Designing a minibinder against an LprI family protein

A tyrosine was the lone aromatic residue of the binding site, set in a helical surface among leucines, an isoleucine and many charged and polar side chains. It belonged to the target, a lysozyme inhibitor LprI family protein from Photobacterium kishitanii, and the binder was a helical miniprotein of 92 residues.

Target sequence: MSKVYLFFLLLICFKSIASNNPCDTENGGVIAGYNCVNNKIIIAEKKLDKSYKEALLRINDESPKLITEFNFAQKEWRKYKDAECDFIGKSATDSPWQGVQIKECQLNMILLRAKYIDSVYFG

Starting binder sequence: SSLSKKELKELFDKFRKALSKAANTLDFSGVKEDIAAAKLLFSKNKGSISKKEVDEILDAIDDALDKARQSGDVAAAAILQQALADVRKEFD

The two are predicted to dock like this:
């Protein structure tokens, strides 16, 4: 019984790690990678800003007293994002690519946050 | 579910105080979210907001803008400058 559970846990661990760097260019180097991911972050931040503002409208329609609590949650999520991605980048490498990996983590978290906010039900 | 005038003032005061705290601590990491929420409250409750309350938030934005510029936080300064212009235009 325990060997079967250990086997499934190992399969889950091995399957879930996917290294995908959409800004990883064969000859671009660290500066090109950093600039590429920063440009994508600018676009993703605009998407998150739109999602946040549209959610404020839904909250205002349903439970306007909760606007401050949603605002607080978003600000705390930003702090969490920065701390988590700093840890992820530092744990992954000591190389000049550390900064790129931090930014890639941030990009992914921004996109996931925007998707989550777009789906949140108020009411 | 609507806000009473007292509840609206309390929410408005919370965002004004958040801007003042950002200015006093030079931590503008949440300023985009604070401005978005405050602008929504202004836009949706324009007829219930006094001139005094408008002046108070303008003062808070202006002070935060000055502090963001002094600290070199270009992104926060851009957000705050636009917010100042938008609030002035809405209540001009």

All structures here were computed, and every effect on binding reflects a prediction model's assessment of the interface, not a measurement.

At the start, the binder's second helix lay across the target's Y52 and the neighboring hydrophobic patch of L56, L57 and I67, while reaching charged residues such as E45, K75 and R78. The binder's first helix and the loop before it ran along the target's P64, K65 and T68. Each candidate was made from, and compared with, the best design up to that point, called the parent.

Candidate 1. With L3P and K14N together, predicted affinity fell. In the N-terminal loop, the binder's L3 had rested against the target's P64 and K65, and proline kept only P64. Asparagine at position 14, in the first helix, still touched the target's T68, but binder residues L11 and F15 lost that threonine, and the backbone hydrogen bond from the binder's E33 to the target's N71 disappeared. The first helix seemed to have loosened, though neither mutation could be blamed individually.

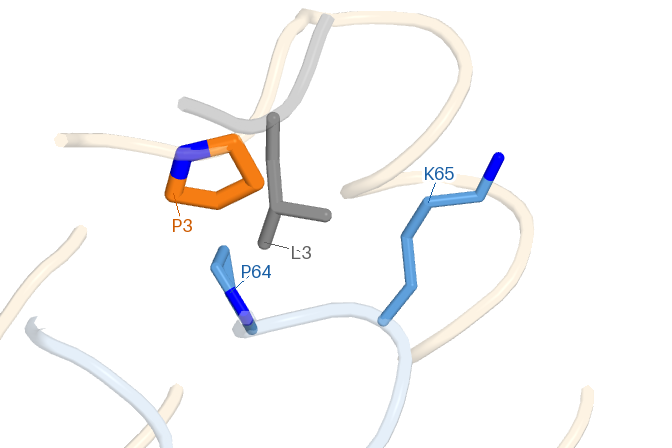
L3P beside the target's P64 and K65, with the old side chain in gray, the new one in orange and target residues in blue. Dashes in these pictures mark polar contacts in a single prediction; the text follows the consensus of the predictions, so the two can differ.

Candidate 2. A76G left predicted affinity about the same. This position in the binder's fourth helix made no lasting contact with the target as either alanine or glycine. The E33 backbone bond to the target's N71 vanished here too, suggesting that its loss alone mattered little. The parent was kept.

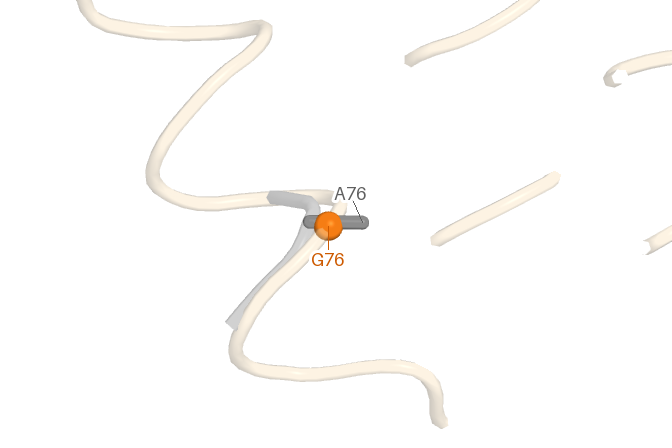
A76G, with no target residue near enough to be drawn.

Candidate 3. F15Y was predicted to diminish binding. From the first helix, the binder's F15 had lain against the target's I67, T68 and N71, whereas tyrosine met only N71. The binder's L11 also came away from the target's T68, and its A37 from L56. The added hydroxyl may have been awkward to accommodate beside I67, displacing the ring and disturbing the neighboring packing.

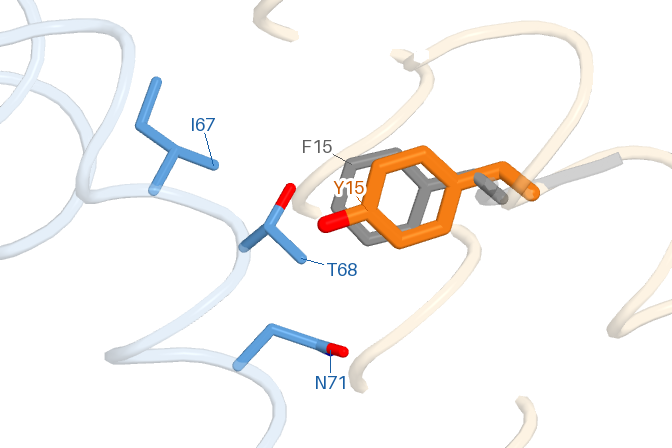
F15Y with the target's I67, T68 and N71.

Candidate 4. L40F gave a design expected to be a much weaker binder. In the second helix, the binder's L40 had nestled against the target's L56, L57 and N60. With phenylalanine the complex could not be modelled reliably, so there were no new contacts to interpret. Since both residues are hydrophobic, shape was the likelier problem: a broad, rigid ring may not fit where a branched aliphatic chain did.

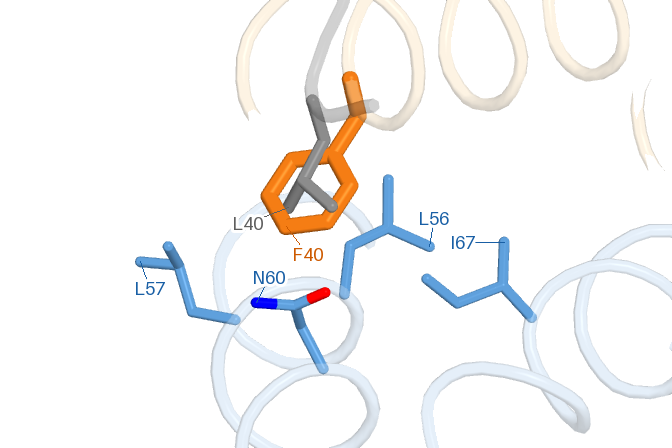
L40F with the target's L56, L57, N60 and I67.

Candidate 5. Predicted affinity decreased sharply with K14L. The binder's K14 had leaned on the target's T68, and the leucine variant yielded no trustworthy binding arrangement. Lysine can lay its flexible stem against a neighbor while keeping its charged tip in water, which leucine cannot imitate. That difference may have mattered, but the modest original contact did not explain so large an effect.

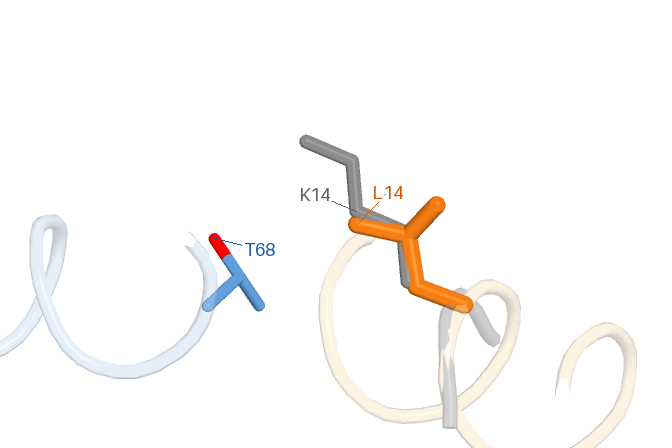
K14L near the target's T68, with the variant laid onto the parent's pose.

Candidate 6. The L40A variant was expected to be a weaker binder. Alanine kept the target's L56 and made a backbone hydrogen bond to N60, but no longer reached L57. The binder's A37 and K44 picked up the target's N71 and N60, respectively, while its K14 left T68 and its K32 lost a salt bridge to E45. Alanine probably underfilled the hydrophobic patch and let the binder shift. Taken with L40F, this pointed to leucine as a good size for the position.

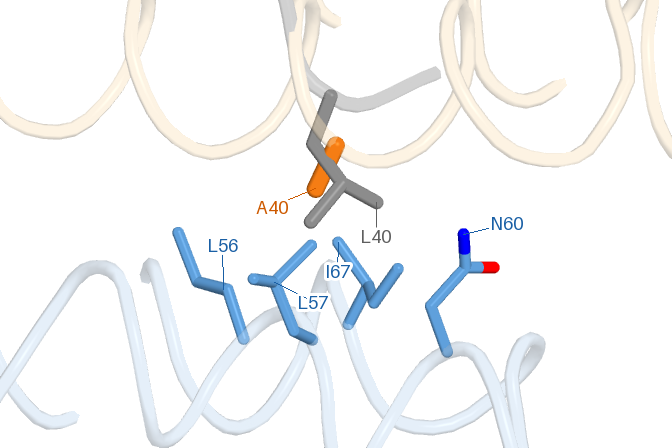
L40A with the target's L56, L57, N60 and I67.

Candidate 7. Pairing A36G with L41M made predicted affinity fall steeply. Both lay in the second helix, where the binder's A36 had sat against the target's Y52 and K53, and its L41 against I67. No dependable model of the complex emerged. Glycine removes a packing methyl group and tends to destabilize helices, and methionine changes the shape offered to I67, so either or both could have been responsible.

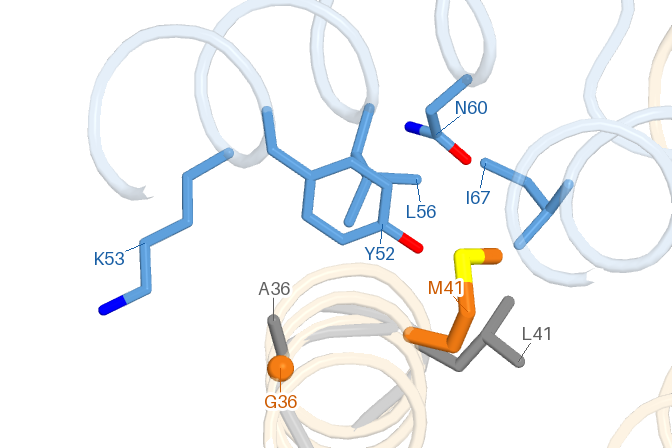
A36G and L41M with the target's Y52, K53, L56, N60 and I67.

Candidate 8. With F15M, predicted affinity rose. Methionine kept the target's T68 but gave up the ring's contacts with I67 and N71. Elsewhere, the binder's S1 reached the target's P64, its L11 gained K65 and its A37 traded L56 for N71, while the E33 backbone bond to N71 was lost. A slimmer, flexible side chain may have let the first helix settle more comfortably than either aromatic residue had, even though it touched less of the target itself. This candidate became the parent.

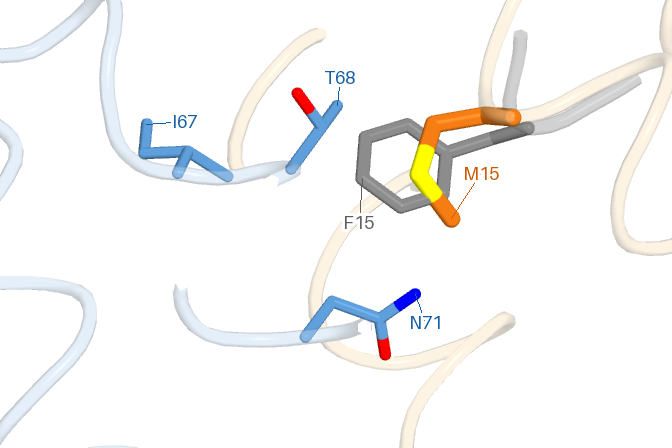
F15M with the target's I67, T68 and N71.

Candidate 9. The combination of E10D and A77L made no appreciable difference to predicted affinity. Neither position, in the binder's first and fourth helices respectively, engaged the target consistently before or after. A contact between the binder's L40 and the target's I67 dropped out at no evident cost. The mutations were not carried forward.

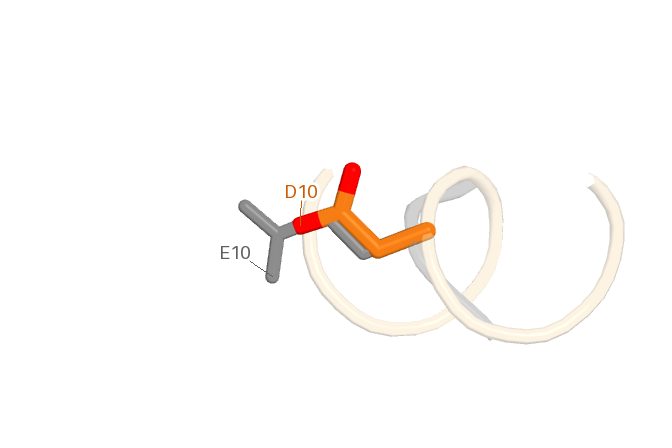
E10D, with no target residue within drawing range.

Candidate 10. When S29L was combined with A77L, predicted affinity held roughly steady. The binder's S29, in the loop before the second helix, had only grazed the target's R78. Leucine lay against both R78 and K79, presumably along their aliphatic stems, while position 77 stayed clear of the interface. Extra hydrophobic contact on this charged patch brought no evident benefit in this pairing, and the parent stood.

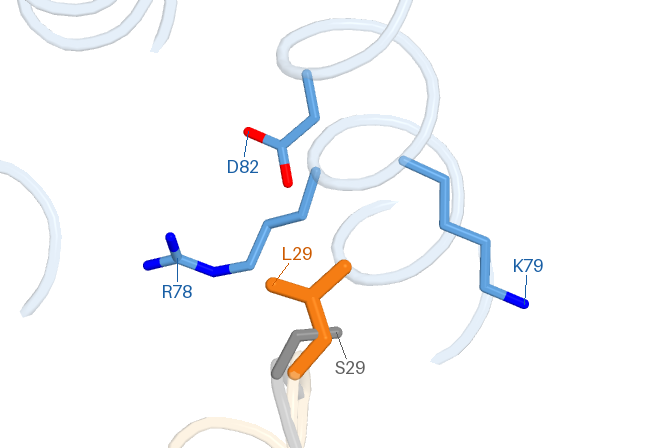
S29L with the target's R78, K79 and D82.

Candidate 11. K21N, A22S and S29L together were predicted to boost binding. L29 again met the target's R78 and K79. In the first helix, the binder's K21 had placed a positive charge near the target's K79, and asparagine removed it without forming a lasting contact of its own. Position 22 had no regular partner as alanine or serine. Since S29L had not helped in the previous pairing, relief of charge repulsion was a plausible explanation, but K21N was never tested alone. All three mutations passed into the new parent.

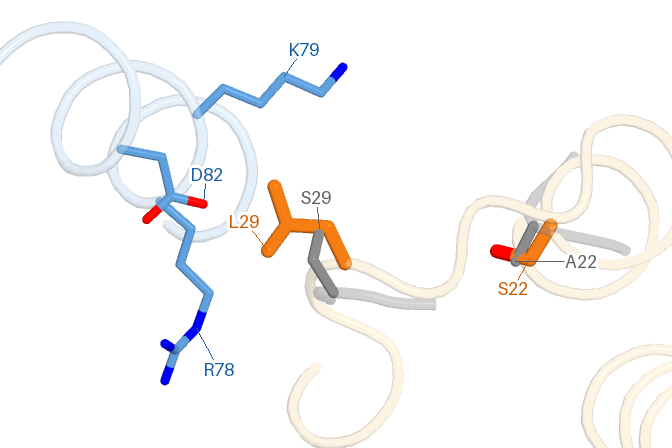
S29L and A22S with the target's R78, K79 and D82.

Candidate 12. Predicted affinity increased with L29R and A36M. Arginine preserved the contacts with the target's R78 and K79 and added a salt bridge to D82, its long stem and charged tip apparently suiting this mixed patch. Methionine retained the target's Y52 and K53 and extended to D49. The binder's E33 also gained a hydrogen bond to the target's Q74 while losing its close packing against R78. Both mutations added plausible interactions, so the credit could not be divided, and both were carried forward.

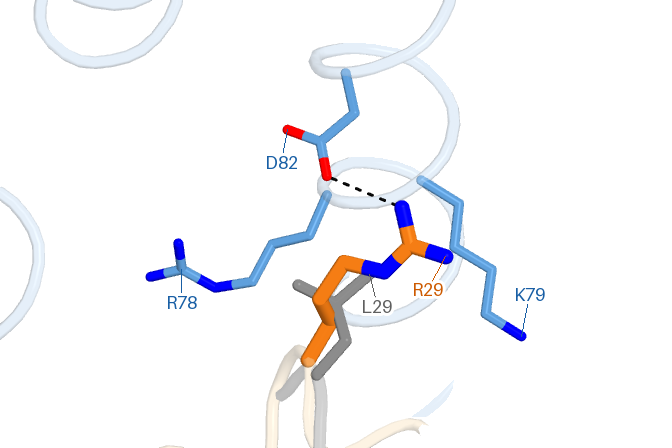
L29R with the target's R78, K79 and D82.

Candidate 13. K32N was predicted to leave binding essentially unchanged. At the start of the second helix, the binder's K32 had formed salt bridges with the target's E45 and D49, but had also sat near the positive R78. Asparagine replaced all this with a hydrogen bond to D49, and the binder's L40 slipped off the target's L57. Lost attraction may have been offset by the new bond and reduced repulsion. The parent retained its lysine.

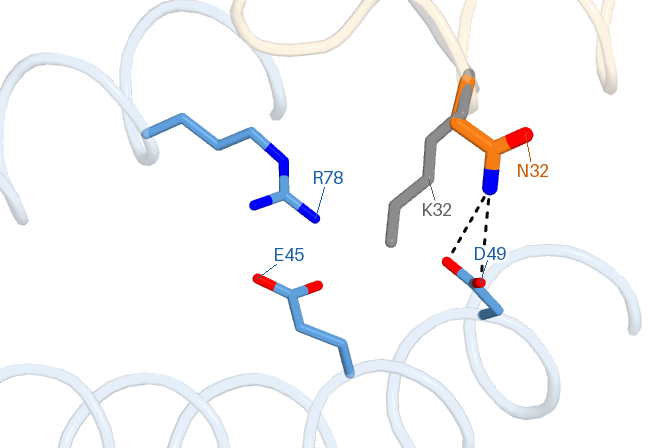
K32N with the target's E45, D49 and R78.

Candidate 14. A design carrying S1Y, M36W and L40W was expected to be a far weaker binder. The binder's S1 had only brushed the target's N60, D61, E62 and P64, whereas M36 and L40 had fitted against the surface running from D49 to N60. The variant could not be placed on the target with any certainty. Crowding by the tryptophans seemed likely, especially given the L40F result, but the individual effects were not separated.

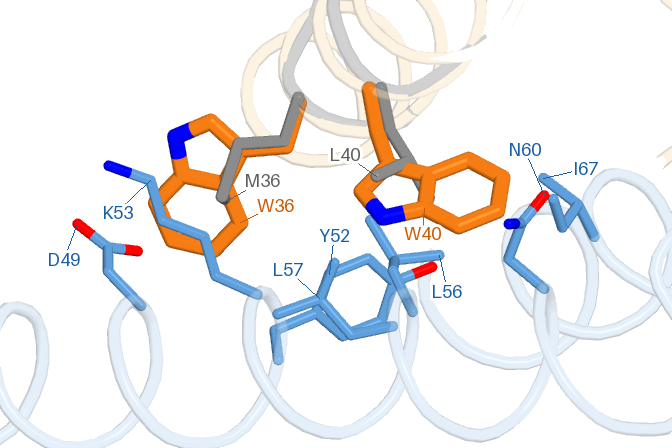
L40W and M36W with the target's D49, Y52, K53, L56, L57, N60 and I67, the variant laid onto the parent's pose.

Candidate 15. After A37G, predicted affinity stayed about level. In this parent, the binder's A37 had rested on the target's L56, and glycine only skimmed L56, I67 and N71. The hydrogen bond from the binder's D34 to the target's N71 was also lost. Neither that bond nor the methyl group appeared essential, but there was no gain and the alanine stayed.

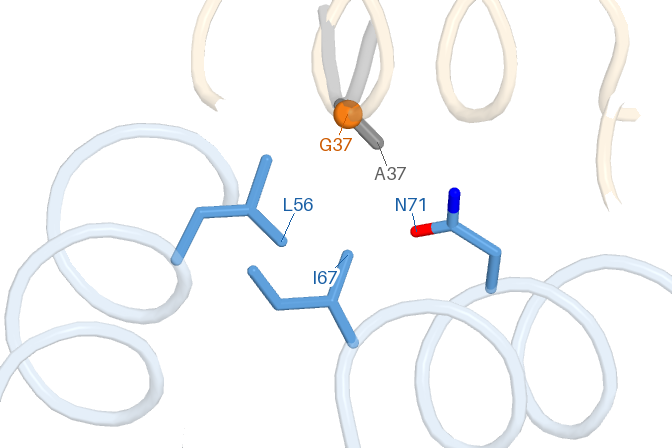
A37G with the target's L56, I67 and N71.

Candidate 16. E7D had little effect on predicted affinity. From the first helix, the binder's E7 had both lain against the target's K65 and formed a salt bridge with it. The shorter aspartate kept the contact but lost the bridge. Ion pairs exposed to water often contribute little, which could explain the tolerance. The mutation was not adopted.

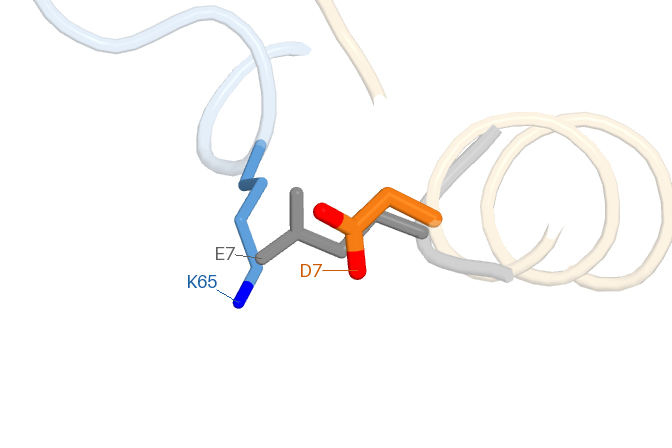
E7D with the target's K65.

The best design overall was candidate 12, which differed from the start by F15M, K21N, A22S, S29R and A36M. Its interface was modelled with confidence, and it was expected to be a much stronger binder than the starting design.

Final binder sequence: SSLSKKELKELFDKMRKALSNSANTLDFRGVKEDIMAAKLLFSKNKGSISKKEVDEILDAIDDALDKARQSGDVAAAAILQQALADVRKEFD

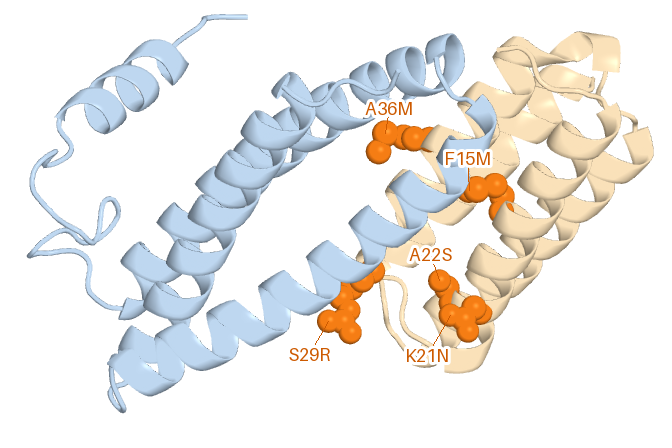
The whole final complex, with the target in pale blue, the binder in pale orange and the side chains that differ from the start as orange spheres.

For this target, the predictions favored a second helix with well-fitted aliphatic side chains: leucine at binder position 40 against the target's L56, L57 and N60, and methionine at 36 over D49, Y52 and K53, with L41 retained beside I67. On the first helix, they favored methionine over either aromatic residue at 15 and lysine over leucine at 14, both facing the target's T68, with L3 and L11 covering the stretch from P64 to T68.

Around this core, the favored design offered arginine at 29 to the target's D82 and a neutral residue at 21 near K79, although both arrived alongside other mutations. The binder's E33 and D34 paired with the target's R78 and K75 but were never varied, while the salt bridges from binder positions 7 and 32 appeared dispensable. The predictions argued against an aromatic ring or an alanine at 40, tyrosine at 15 and leucine at 14. More tentatively, because they came only in combinations, they also disfavored glycine or tryptophan at 36, methionine at 41 and proline at 3.